# Fitting an antibody to the helical face of a threonine dehydratase

The surface this antibody covers is formed by two helices and a short tail, where nonpolar side chains lie among glutamates, a glutamine and a histidine. It belongs to a Bacillaceae threonine dehydratase, possibly a single domain of the protein.

Target sequence: MEFELKNKNGAIPCLVVADYDNGRFMIREEDTSGEIFNDPTTMLSWIEKNWNSKDFEDEMLYSKMVASLEQIAHEEST

Starting antibody Fv: VH: QVQLQESGPGLVAPSQSLSITCTVSGFSLTVNFVNWVRQPPGKGLEWLGMILVSGTAKYNSALKSRLSISKDNSKSQVFLKMNSLHTDDTARYYCARMWLLKLDYWGQGTTVTVSS VL: DIVLTQSPASLSASVGETVTITCRASGNANNVIAWYQQKQGKSPQLLVYYADSLADGVPSRFSGSGSGTQYSLKINSLQPDDFGSYYCQHTLKGTVTFGGGTKLEIK

Predicted starting complex, target first:
Amino acid sequence: MEFELKNKNGAIPCLVVADYDNGRFMIREEDTSGEIFNDPTTMLSWIEKNWNSKDFEDEMLYSKMVASLEQIAHEEST
Amino acid sequence: QVQLQESGPGLVAPSQSLSITCTVSGFSLTVNFVNWVRQPPGKGLEWLGMILVSGTAKYNSALKSRLSISKDNSKSQVFLKMNSLHTDDTARYYCARMWLLKLDYWGQGTTVTVSS
Amino acid sequence: DIVLTQSPASLSASVGETVTITCRASGNANNVIAWYQQKQGKSPQLLVYYADSLADGVPSRFSGSGSGTQYSLKINSLQPDDFGSYYCQHTLKGTVTFGGGTKLEIK
């Protein structure tokens, strides 16, 4: 999955990438700083601690991003 | 306002099936997962399963053979079915919303008694 | 699946005391630990998530801590309204697990 989320205060969109098949879990923030994660569960924890949906222009798109990431986190069970 | 409400049969005979409906409001089943949790009288919480936004269900491995969870997104309803009931299945049954890996809103629960 | 072991199973304490409840995971829980309070006859309510973050509206006398396999809930200056049962919870890869619970009773 890939989502671009425009922060109300940022010049460029935040990027969220979770690609399980290629092991690519990353966030790029509006200041171009990035975070790399080992799995989608740690991404969700980071998002909850560091982001608030009200700081984003499209709160529904934010909610869909979280839902998609949670789906990936839970569908990878044995 | 986020709300969840369970509706179940109250009393059920052993060996029969249990069906409980969770009706949700204030959020969409296309965005949030819903979990089922039960609590026998005087005992702790036991997770039964959950339904993902995709409609895939996950189950407690010890109960998986007896459980079925489904939903109807357009009706905002989640369904729990448990077959082959025993008296040990007597409990209060809750549905709860999952958001960011935590159960942030719970229904008031519905009591199910399994007795002849 | 990760098993959560809570201790103590029951605890008696007086108003104004500080209490600590522990939750031990059988494997690394990666701070994906939530704590719930359940007052008698009521539904559980979220207190803490991600080991140490307070849910909205939760008094600051509650605090969570821990990492790896060891997690704790601390209640400072115990109030009459704090008596009830407490549960820890973990989730990983489509499985949710609760601890066995801790019953907190007034002394």

All structures here are computed, as is every verdict on whether a mutation strengthens, weakens or preserves binding; nothing is measured. Numbering runs sequentially along each chain. Antibody residues are marked HC (heavy chain) or LC (light chain), and unmarked residues are the target's. Each variant is compared with its parent, the best design so far.

## CDR-H3 and its neighbors

The first variant combines HC Leu52→Phe, HC Leu100→Ile and LC Gly94→Leu. HC Leu52, in CDR-H2, rests against Gln71, His74 and Glu75. HC Leu100, in CDR-H3, touches Leu44, Glu48 and Val66, and its backbone hydrogen-bonds to Glu70. The backbone of LC Gly94, in CDR-L3, bonds to His74. Adding these mutations should make binding weaker. No reliable pose emerges, so the cause cannot be located.

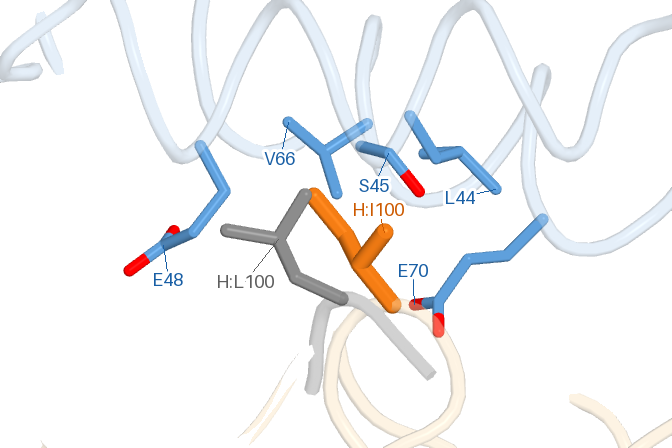
HC Leu100→Ile, overlaid on the parent's pose near Leu44, Val66 and Glu70, with the old side chain gray, the new one orange and target residues blue. The close-ups each come from a single predicted structure, whose polar contacts are dashed; a bond that most other predictions lack is treated as absent in the text.

HC Lys102→Ile and LC Tyr49→Val alter two partners of Glu48: the CDR-H3 lysine forms a salt bridge with it, and the framework tyrosine a hydrogen bond. The pair probably impairs binding. The complex cannot be modelled with confidence, but leaving a carboxylate among nonpolar side chains is a plausible cost.

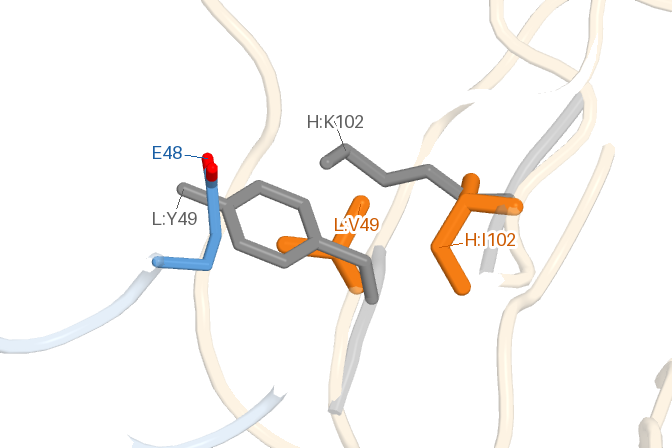
HC Lys102→Ile and LC Tyr49→Val, overlaid on the parent's pose beside Glu48.

HC Leu100→Phe changes only the leucine lying against Leu44, Glu48 and Val66. Following this mutation, predicted binding is greatly enhanced. The ring keeps those contacts and the backbone bond to Glu70, and also reaches Ile47 and Tyr62. It probably fills the hydrophobic pocket between the helices more completely. This variant becomes the parent.

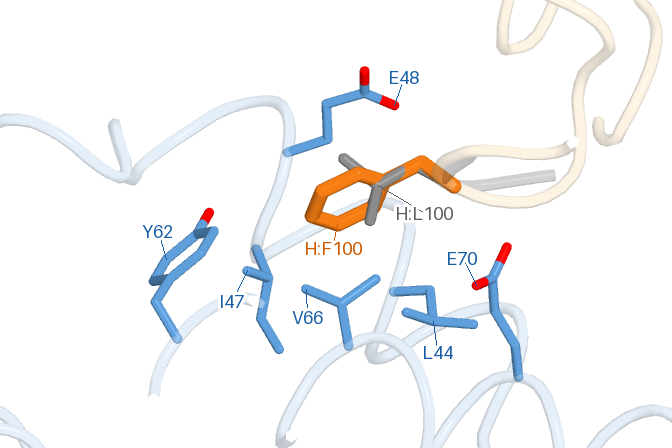
HC Leu100→Phe among Leu44, Ile47, Glu48, Tyr62, Val66 and Glu70.

HC Phe100→Arg replaces that pocket-filling ring, together with HC Lys58→Gln and LC Asn30→Asp. HC Lys58 only grazes His74 and Glu75, and LC Asn30 grazes Asp39 and Thr42. What happens to predicted binding is that it drops sharply. There is no dependable pose, though burying a charge among hydrophobic residues is a likely culprit.

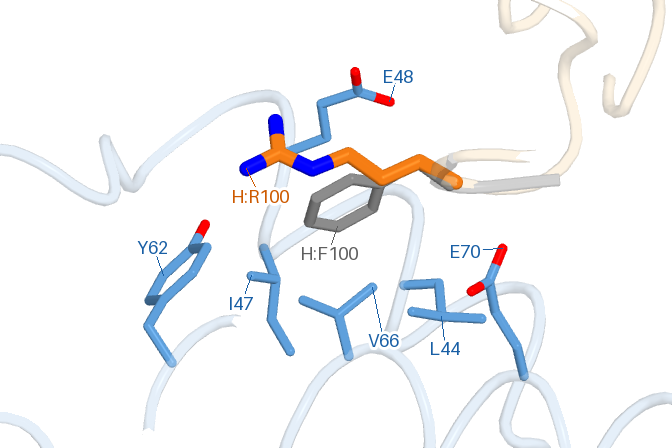
HC Phe100→Arg, overlaid on the parent's pose near Leu44, Ile47 and Val66.

## Around His74 and the edges of the site

HC Met50→Tyr and LC Leu92→Gln both lie by His74, which the methionine presses against and the leucine merely brushes. By the model's reckoning, this variant is a much weaker binder than the parent. The tyrosine gains a hydrogen bond to His74, while the glutamine finds no steady partner. HC Ser54 loses bonds to Gln71 and Glu75, and HC Phe100 loses Tyr62. The rigid ring may be too bulky here, unsettling its neighbors.

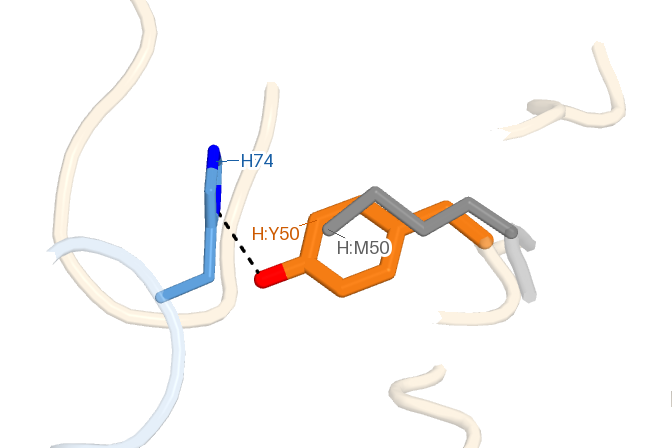
HC Met50→Tyr beside His74.

Next come HC Thr56→Ile, LC Tyr50→Arg and LC Lys93→Asn. HC Thr56 hydrogen-bonds to Glu75, LC Tyr50 in CDR-L2 covers Leu44, Ser45, Glu48 and Lys49, and LC Lys93 skims the target's tail. Versus the parent, this combination is predicted to bind better. The isoleucine leans on Glu75, the asparagine meets Ser77, and the arginine forms a salt bridge with Glu48, although LC Asp52 loses its bridge to Lys49. The new charge pair may explain the gain, but it is not tested alone. All three mutations carry forward.

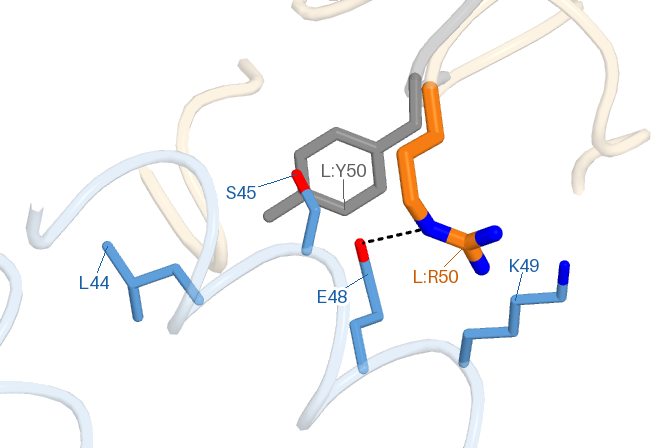
LC Tyr50→Arg near Leu44, Ser45, Glu48 and Lys49.

LC Gly94→Thr puts a side chain where the backbone bonds to His74. Adding it should make binding weaker. That bond disappears, and the threonine makes only glancing contact with His74 and Ser77. HC Ser54 also lets go of Gln71, and HC Ile56 of Glu75, suggesting that the extra bulk shifts the fit.

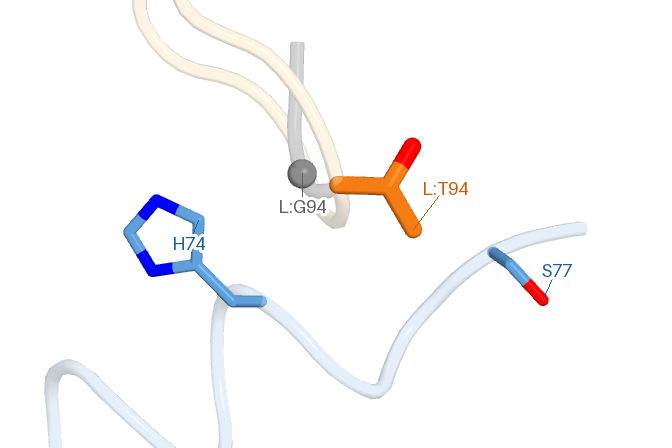
LC Gly94→Thr near His74 and Ser77.

HC Leu52→Val shortens a side chain resting on Gln71 and Glu75. This probably makes little difference to binding. Valine keeps Gln71 but loses Glu75, and CDR-H2 loosens elsewhere, while LC Asn93 gains a backbone bond to Ala73. These shifts may offset each other. The parent keeps its leucine.

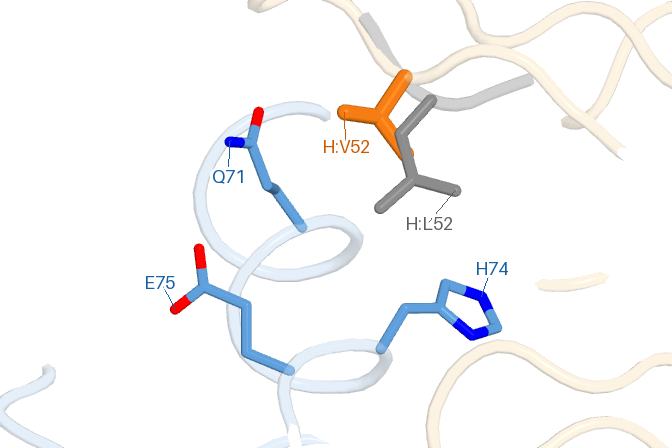
HC Leu52→Val near Gln71, His74 and Glu75.

## Between and along the helices

HC Phe100→Tyr, HC Leu101→Tyr and LC Arg50→Asn are made together. HC Phe100 occupies the pocket, HC Leu101 touches Thr41, Leu44 and His74, and LC Arg50 pairs with Glu48. Following these mutations, predicted binding is greatly reduced, and no trustworthy pose remains. Adjacent tyrosines may crowd the groove and bury their hydroxyls, while asparagine cannot form a salt bridge.

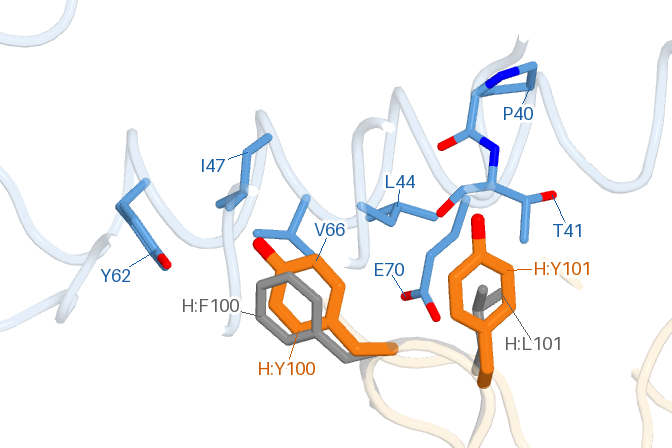
HC Phe100→Tyr and HC Leu101→Tyr, overlaid on the parent's pose near Thr41, Leu44, Val66 and Glu70.

HC Phe33→Met replaces a CDR-H1 ring lying across Glu70, Gln71 and His74. What happens to predicted binding is that it roughly stays put. Methionine covers the same residues, so nonpolar bulk seems to matter more here than aromaticity. The phenylalanine stays.

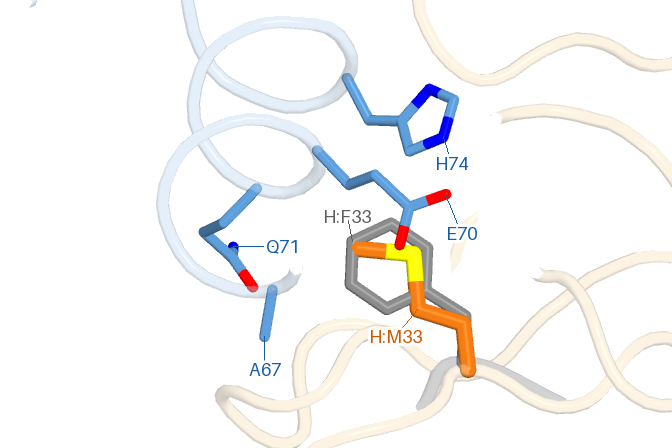
HC Phe33→Met near Ala67, Glu70, Gln71 and His74.

LC Gly94→Ile revisits the glycine whose backbone holds His74. By the model's reckoning, this variant is a weaker binder than the parent. Isoleucine keeps a backbone bond to His74 and reaches Thr78, yet the CDR-H2 contacts lost with threonine vanish again. The shared problem is therefore more likely a shifted fit than the His74 bond itself.

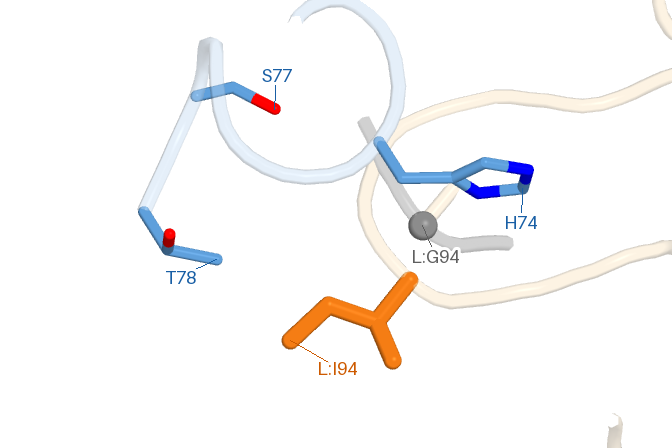
LC Gly94→Ile near His74, Ser77 and Thr78.

HC Phe100→His arrives with LC Tyr49→Leu and LC Thr91→Gln. The old residues sit in the pocket, against Glu48 and against His74, respectively. Versus the parent, this set is expected to bind worse. Histidine keeps the pocket contacts and adds a hydrogen bond to the Leu44 backbone, leucine still touches Glu48, and glutamine bonds to His74. The new bonds may not repay the cost of removing polar groups from water.

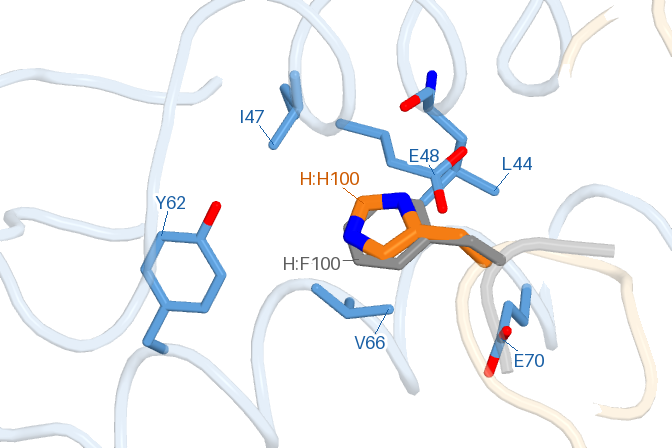
HC Phe100→His among Leu44, Ile47, Val66 and Glu70.

## CDR-H2 and the CDR-H3 tip

HC Ile56→Thr restores the starting residue where isoleucine leans on Glu75, and HC Trp99→Arg replaces a ring lying on Ser63 and Val66. Adding both should make binding tighter. The threonine scarcely reaches Glu75, and the arginine only brushes Tyr62, Ser63 and Glu70. Elsewhere, HC Lys58 bonds to the His74 backbone and HC Phe33 reaches Ala67, while other contacts fade. The contacts do not clearly explain the gain, though a positive charge may suit this acidic surface. This becomes the parent.

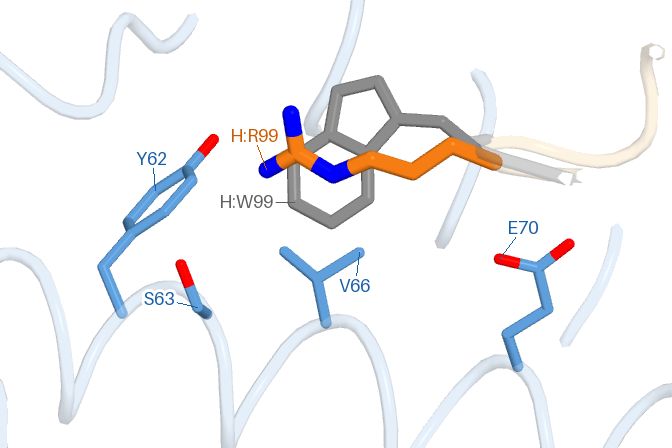
HC Trp99→Arg near Tyr62, Ser63, Val66 and Glu70.

HC Lys58→Tyr and HC Leu101→Ala replace the lysine bonded to the His74 backbone and the leucine touching Thr41, Leu44 and Glu70. Together they probably impair binding severely. The tyrosine makes no replacement bond, alanine keeps only the backbone bond to Glu70, and HC Val53 loses its bond to Gln71. A gap beside Leu44 is a likely contributor, though either mutation could be costly.

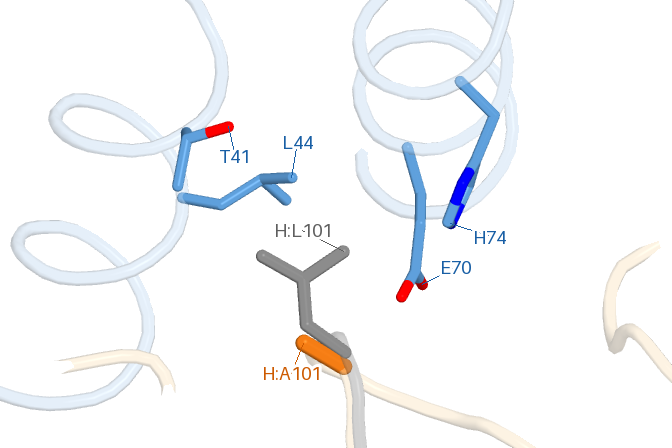
HC Leu101→Ala near Thr41, Leu44, Glu70 and His74.

HC Phe100→Ala is combined with the reversions LC Arg50→Tyr and LC Asn93→Lys. In the parent, these positions fill the pocket, pair with Glu48 and touch Glu76, respectively. Following these mutations, predicted binding is reduced. Alanine loses Leu44, Ile47 and Val66, and the lysine meets Ser77. The tyrosine gives up the Glu48 salt bridge but bonds to Lys49, which also regains its bridge with LC Asp52. Those gains apparently cannot make up for the emptied pocket and lost charge pair.

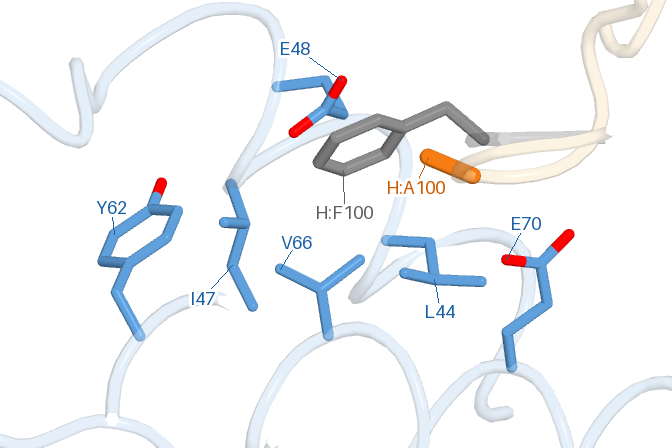
HC Phe100→Ala near Leu44, Ile47, Tyr62 and Val66.

## What this surface asks of a binder

The best design carries HC Trp99→Arg, HC Leu100→Phe, LC Tyr50→Arg and LC Lys93→Asn. It has a confidently modelled interface and is predicted to bind far better than the starting antibody.

Final antibody Fv: VH: QVQLQESGPGLVAPSQSLSITCTVSGFSLTVNFVNWVRQPPGKGLEWLGMILVSGTAKYNSALKSRLSISKDNSKSQVFLKMNSLHTDDTARYYCARMRFLKLDYWGQGTTVTVSS VL: DIVLTQSPASLSASVGETVTITCRASGNANNVIAWYQQKQGKSPQLLVYRADSLADGVPSRFSGSGSGTQYSLKINSLQPDDFGSYYCQHTLNGTVTFGGGTKLEIK

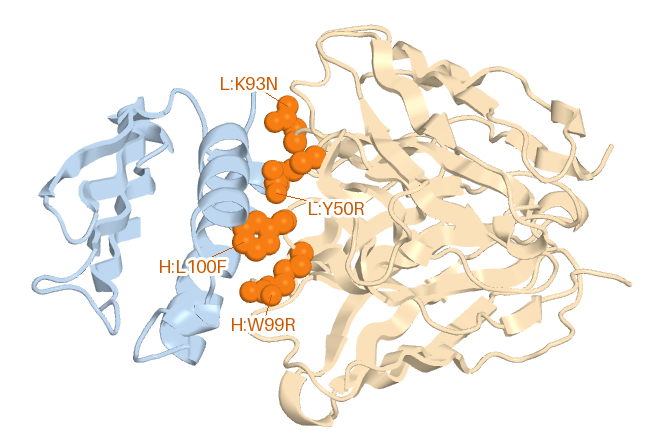
The final complex, with the target pale blue, the antibody pale orange and side chains that differ from the start as orange spheres.

Above all, the predictions favor phenylalanine at HC 100, filling the pocket lined by Leu44, Ile47 and Val66. Leucine at HC 101 packs alongside it, and both backbones bond to Glu70. Variants with smaller, polar or charged residues in the pocket, or with HC 101 altered, all fare worse in the model, although each carries other mutations too.

Around Glu48, the predictions favor positive partners, HC Lys102 and LC Arg50, with LC Tyr49 close by. Along Gln71 and His74, they favor nonpolar cover from HC 33, 50 and 52, with hydrogen bonds from HC Val53, Ser54 and Lys58. Methionine is tolerated at HC 33 and valine at HC 52, and HC 99 does not need a large ring.

The predictions argue against adding a side chain at LC Gly94 and, less directly, against crowding His74 or stripping Glu48 of its polar partners. On this surface, an extra hydrogen bond seems worth little if it comes at the expense of the hydrophobic fit.